Scientist: The target is a DUF1330 domain-containing protein from Hyphomicrobiales.

Its sequence is: MPAYVVIEVEVTEPAAYEEYRSQVPATIQKHGGKPLARGFTERLEGDTPFDRMSVIEFPDAETARTWFGSDEVRILNAMRQKSARSSAKLIVPS

The starting minibinder, 63 residues long, is: NLAEKYFKKEMSRILEAVLDYAQEKYGPEVARKILKKVIKLDKKSKNKAFAFLKKLKKEFDAQ

Here is the predicted structure of the unmutated complex.
């Protein structure tokens, strides 16, 4: 069953963030992931700083965990954390 | 503050649009060169980086 990684972002350093963003698609494809949606968000309810969201589909949760924890993506995750306020969550199928 | 938050959000919006257009139209090498120039300008002045991006966005929109 598919699993989904949801990444929420408020960019704090636009140029540095683009260095991260430009490299991510190749890693998603390499691990068999599929970007489903991305964009700026409109707050419907709640009080969080995030104004961008990405949703990435993987074939299963283990594949998503392997992608997120890979050496290559750990470097990119550090770049994201330095250039944005960000969270990442995995939706695991029941 | 709200003014700084608005500036960063708007700069991020324009930068993403410019880089996506450049990659689509001219290829990844051109997009990377634009990003490197933005980084260099940003080190000197955020206003100069933003002015460059707004001008480039306007040029791309005119095509």
């Amino acid at each position: 069953m598919p699993a989904y990684v949801v990444i929420e972002v408020e960019v704090t350093e636009p140029a540095a963030y683009e260095e991260y963003r430009s490299q991510v698609p190749a890693t998603i494809q390499k691990h068999g992931g599929k970007p489903l949606a991305r964009g700026f968000t409109e707050r419907l309810e709640g009080d969080t700083p995030f104004d961008r969201m990405s949703v990435i589909e993987f074939p299963d949760a283990e594949t998503a965990r392997t992608w997120f924890g890979s050496d290559e993506v750990r470097i990119l995750n550090a770049m994201r954390q330095k250039s944005a306020r960000s969270s990442a969550k995995l939706i695991v199928p029941s | 503050n709200l003014a700084e938050k608005y500036f960063k959000k708007e700069m991020s919006r324009i930068l993403e649009a410019v880089l996506d257009y450049a990659q689509e139209k001219y290829g990844p090498e051109v997009a990377r060169k634009i990003l490197k120039k933005v980084i260099k300008l940003d080190k000197k002045s955020k206003n100069k980086a933003f002015a460059f991006l707004k001008k480039l966005k306007k040029e791309f929109d005119a095509q």

Where does it sit?

Colleague: Against a target helix bearing Pro14, Ala15, Glu18, Glu19 and Arg21, the loop before it, and nearby strand residues including Arg38, Phe40 and Arg52. All structures and binding outcomes here are computed predictions, not experimental measurements.

Scientist: Binder Ile39, in helix 2, rests against target Glu19. What does p.Ile39Trp do?

Colleague: Predicted affinity falls sharply, and the binder has no reliable placement. The indole ring may be too bulky for this spot.

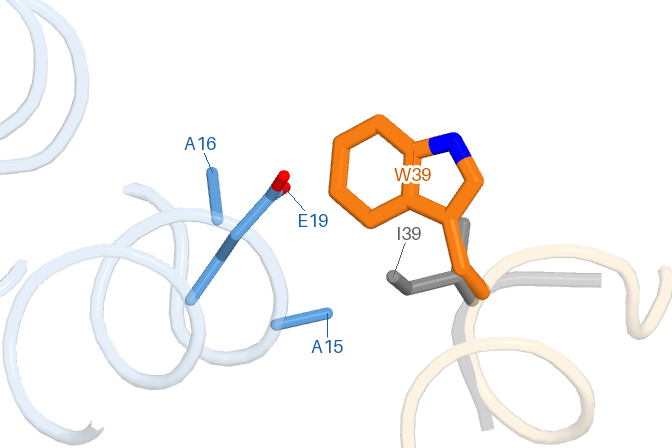
The p.Ile39Trp site, with the old side chain gray, the new one orange, and target Ala15, Ala16 and Glu19 blue. The close-ups each come from a single predicted structure, whose polar contacts are dashed; the discussion ignores those that don't recur across predictions.

Scientist: Binder Glu16, in helix 1, forms salt bridges with target Arg21, Arg38 and Arg52, close to the target's like-charged Glu18. What about p.Glu16Asp?

Colleague: Computed binding goes far down, leaving the pose uncertain. Aspartate keeps the charge, but its shorter reach may hold it poorly among those charged neighbours.

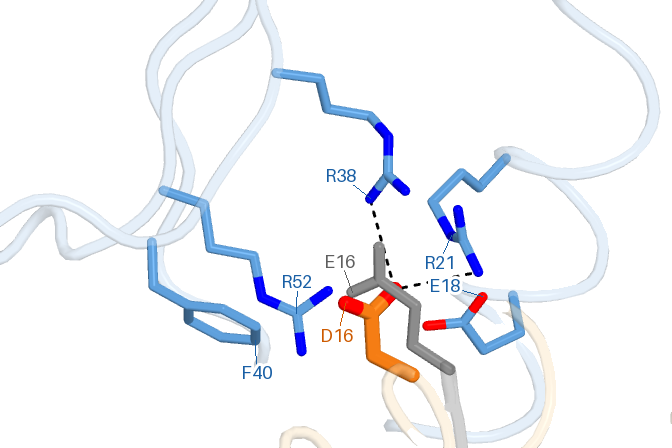
The p.Glu16Asp mutation beside target Glu18, Arg21, Arg38 and Arg52.

Scientist: And p.Glu16Asn, facing the same arginines?

Colleague: The modelled interaction gets much weaker, with no dependable pose. The neutral amide probably gives up the salt bridges without gaining anything in return.

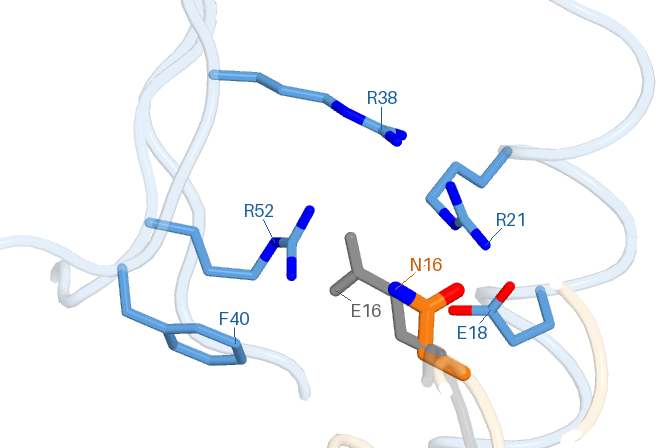
The p.Glu16Asn variant laid onto the earlier pose, near target Arg21, Arg38 and Arg52.

Scientist: Binder Met11 touches target Pro14, binder Arg13 meets target Phe40, and binder Leu35 lies against target Ala15, Glu18 and Glu19. How do p.Met11Ile, p.Arg13Met and p.Leu35Tyr fare together?

Colleague: There is a large fall in predicted affinity, and the docking becomes unclear. Reshaping these side chains may spoil the fit, but no single mutation can be blamed.

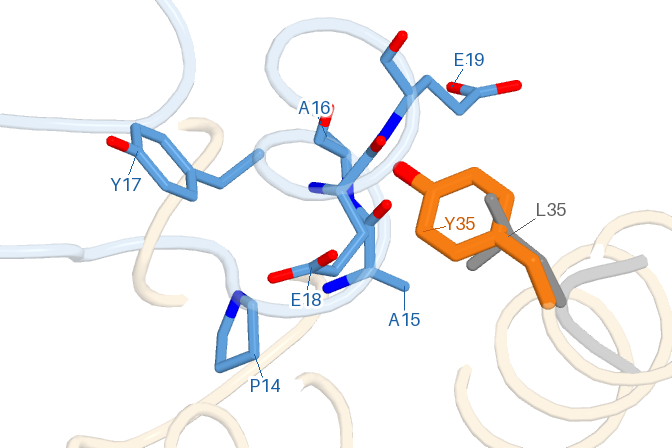
The p.Leu35Tyr site overlaid on the earlier pose, with target Ala15, Glu18 and Glu19.

Scientist: Binder Ser12 nestles against target Val11 and Pro14. What happens with p.Ser12Met?

Colleague: Computed binding goes down steeply, and no trustworthy arrangement emerges. A space that suits serine probably cannot hold methionine.

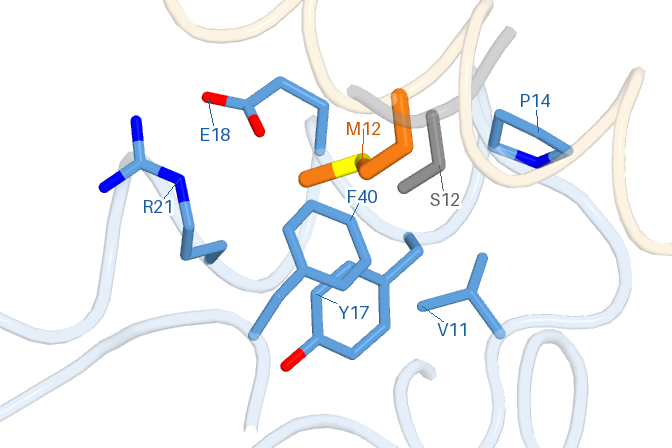
The p.Ser12Met mutation among target Val11, Pro14, Tyr17 and Glu18.

Scientist: Binder Lys5 grazes target Glu10, binder Lys9 pairs with target Asp51, and binder Glu16 has its arginine partners. What about p.Lys5Tyr, p.Lys9Tyr and p.Glu16Lys?

Colleague: The modelled interaction gets far weaker, without a settled pose. Lysine facing arginines could be repelled, and tyrosine cannot keep the salt bridge to target Asp51, though these effects are not separated.

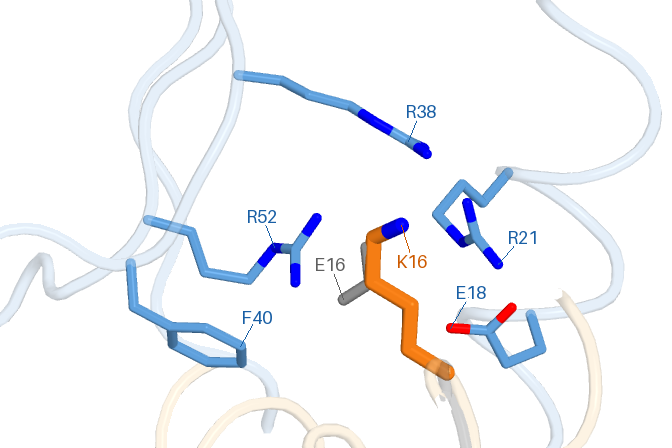
The p.Glu16Lys site superimposed on the earlier pose, with target Arg21, Arg38 and Arg52.

Scientist: What if p.Glu16Tyr alone replaces that salt-bridging glutamate?

Colleague: Predicted affinity is about unchanged, so the starting design remains the current lead. The pose shifts, and the ring lies against target Val11, Tyr17, Arg21 and Arg52. Binder Asp20 gains a salt bridge to target Arg52 and binder Gln23 a hydrogen bond to target Arg21, while binder Lys8 lets go of target Thr12. Gains seem to offset losses, so a negative charge at binder position 16 is not essential.

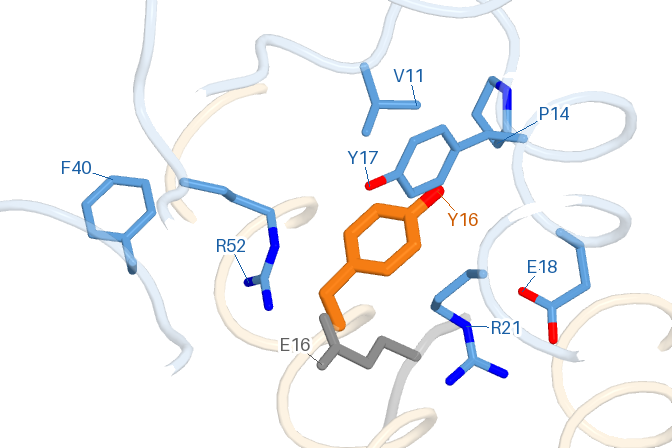
The p.Glu16Tyr mutation with target Val11, Tyr17, Arg21 and Arg52.

Scientist: Binder Leu15, in helix 1, leans on target Pro14 and Glu18. How does p.Leu15Glu do?

Colleague: Computed binding goes down heavily, and the binder cannot be placed with confidence. A carboxylate probably covers proline poorly and repels target Glu18.

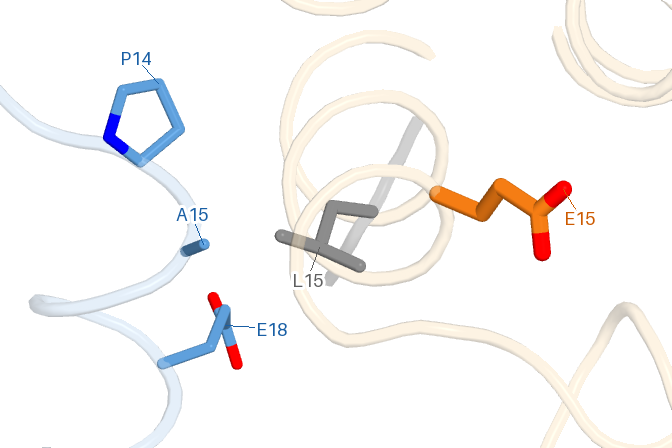
The p.Leu15Glu mutation beside target Pro14, Ala15 and Glu18.

Scientist: Consider p.Ser12Ile, p.Glu16Asn and p.Leu35Arg together. The old serine touches target Val11 and Pro14, the glutamate the arginines, and the leucine the target helix.

Colleague: Predicted affinity falls a long way, with the pose unresolved. The asparagine is already damaging alone and might suffice to explain this; the other mutations' effects are unknown.

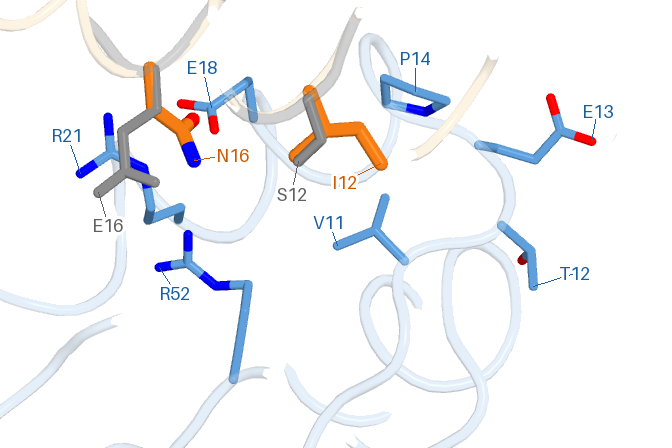
The p.Glu16Asn and p.Ser12Ile sites laid onto the earlier pose, near target Val11, Pro14, Arg21 and Arg52.

Scientist: Back at the binder leucine over target Pro14 and Glu18, what does p.Leu15Met give?

Colleague: The modelled interaction holds about steady, and the mutation is not kept. Methionine retains both contacts and adds target Ala15, apparently serving as a comparable nonpolar cover.

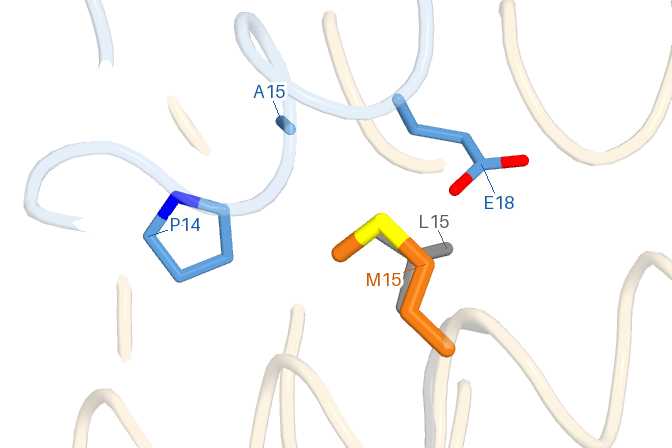
The p.Leu15Met mutation near target Pro14, Ala15 and Glu18.

Scientist: And p.Leu15Arg, at the same contact?

Colleague: Computed binding goes sharply down, with no credible pose. Pairing with target Glu18 might look possible, but a charged group probably substitutes badly for nonpolar packing on target Pro14.

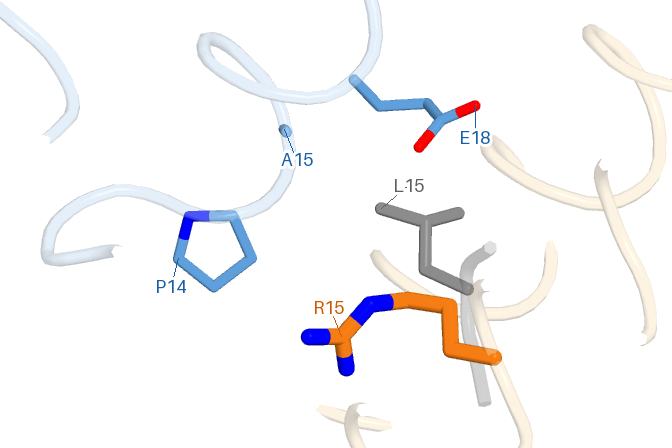
The p.Leu15Arg mutation with target Pro14, Ala15 and Glu18.

Scientist: What about p.Leu15Tyr on that patch?

Colleague: Predicted affinity rises, and this variant becomes the current lead. Tyrosine covers target Pro14, Ala15 and Glu18. Binder Asp42 now touches target Ala15, and binder Glu16 no longer crowds target Glu18, though binder Ser12 and Leu35 lose some packing. The broad ring may fit better here; methionine reaches the same residues, so its contacts alone do not explain the gain.

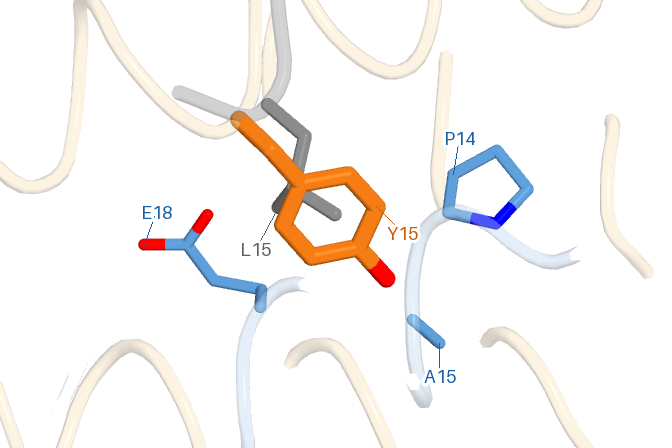
The p.Leu15Tyr mutation alongside target Pro14, Ala15 and Glu18.

Scientist: In this lead, binder Lys8 touches target Thr12 and Pro14 and hydrogen-bonds to the threonine's backbone. Binder Glu16 rests on target Arg21 and pairs with target Arg52, while binder Ile39 meets target Glu19. What follows from p.Lys8Ile, p.Glu16Ser and p.Ile39Val?

Colleague: The modelled interaction gets stronger, and all three are carried forward. Isoleucine keeps the lysine's packing without its hydrogen bond, serine hydrogen-bonds to target Glu18 and Arg52, and valine still meets target Glu19. Binder Ser12 regains target Pro14 and hydrogen-bonds to target Arg52, and binder Leu35 regains target Glu19. Shorter side chains may let the helices seat better, but the credit belongs to the set.

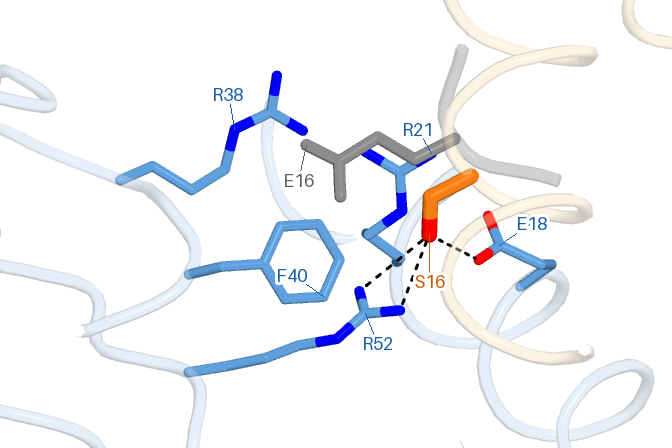
The p.Glu16Ser site among target Glu18, Arg21, Arg38 and Arg52.

Scientist: Binder Tyr15 covers target Pro14, Ala15 and Glu18, binder Leu19 touches target Glu18, and binder Leu35 spans target Glu18 and Glu19. What of p.Tyr15Ser, p.Leu19Phe and p.Leu35Ser?

Colleague: Predicted affinity falls steeply, and the placement is unreliable. The serines probably strip packing surface from the target helix, and phenylalanine may crowd it, but their shares cannot be told apart.

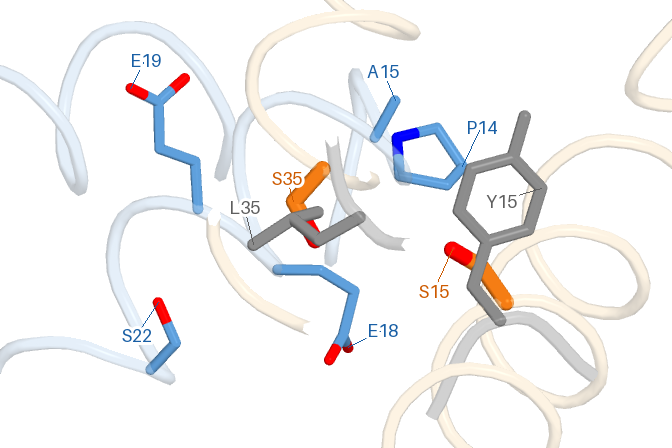
The p.Leu35Ser and p.Tyr15Ser sites with target Pro14, Ala15, Glu18 and Glu19.

Scientist: Binder Asp42, in helix 2, touches target Ala15 and sits near the like charge of target Glu13. How does p.Asp42Tyr fare?

Colleague: Computed binding goes far down. Tyrosine keeps the alanine contact and hydrogen-bonds to target Glu13, but salt bridges vanish between binder Lys46 and target Glu13 and between binder Lys5 and target Glu10. The aspartate may help position binder Lys46, or the ring may displace it.

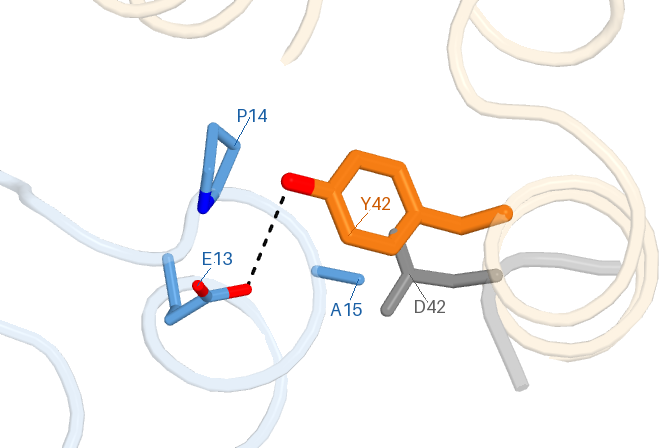
The p.Asp42Tyr mutation beside target Glu13, Pro14 and Ala15.

Scientist: With binder Tyr15 still over target Pro14, Ala15 and Glu18, what does the reversal p.Tyr15Leu do?

Colleague: Computed binding goes up, making this the current lead. Leucine touches target Pro14 and Glu18, and binder Lys5 loses its salt bridge to target Glu10. These contacts do not explain the gain. The preference between leucine and tyrosine apparently depends on the three mutations adopted in between.

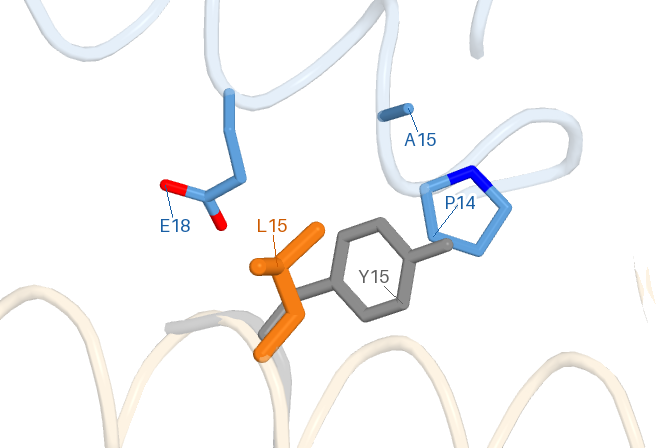
The p.Tyr15Leu mutation near target Pro14, Ala15 and Glu18.

Scientist: Binder Val38, in helix 2, only brushes target Ala15. What about p.Val38Ile?

Colleague: Predicted affinity stays about level, and the current lead stands. Isoleucine makes the same glancing contact, so its extra carbon probably buries little.

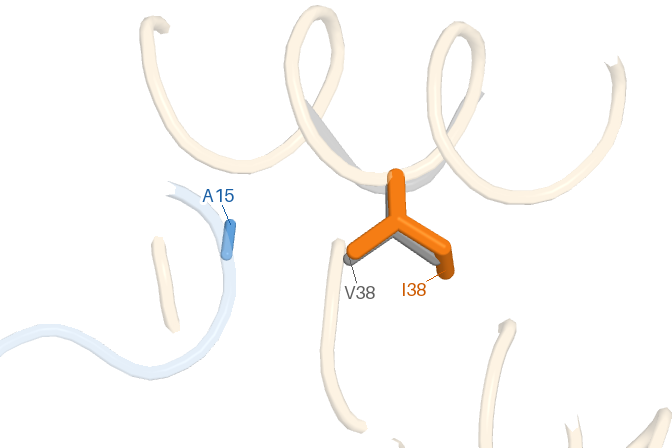
The p.Val38Ile mutation next to target Ala15.

Scientist: Which design comes out best overall?

Colleague: The one carrying p.Lys8Ile, p.Glu16Ser and p.Ile39Val, with binder Leu15 restored. Its predicted affinity is far above the starting design's, and its interface is confidently modelled.

Its sequence is: NLAEKYFIKEMSRILSAVLDYAQEKYGPEVARKILKKVVKLDKKSKNKAFAFLKKLKKEFDAQ

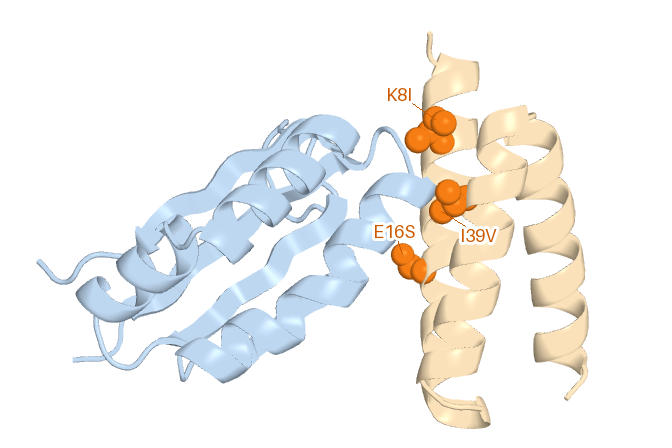
The whole final complex, with the target pale blue, the binder pale orange, and side chains differing from the start as orange spheres.

Scientist: So what does this target want from a binder?

Colleague: The predictions favor nonpolar cover for its helix: binder Ile8, Met11 and Leu15 around target Pro14, and binder Leu19, Leu35 and Val39 along target Glu18 and Glu19. Binder position 15 suits a sizeable uncharged side chain, with leucine or tyrosine preferred according to its surroundings.

Beside that patch, the favored design has small hydroxyl side chains, binder Ser12 and Ser16, hydrogen-bonding to target Arg52, although glutamate and tyrosine are also workable at position 16. Salt bridges flank these contacts, from binder Asp20 to target Arg21 and Arg38, and from binder Lys46 to target Glu13.

On the binder, the predictions argue against extra bulk at positions 12, 39 and 42, either charge at 15, and aspartate or asparagine at 16. They also favor revisiting a position once its neighbours change.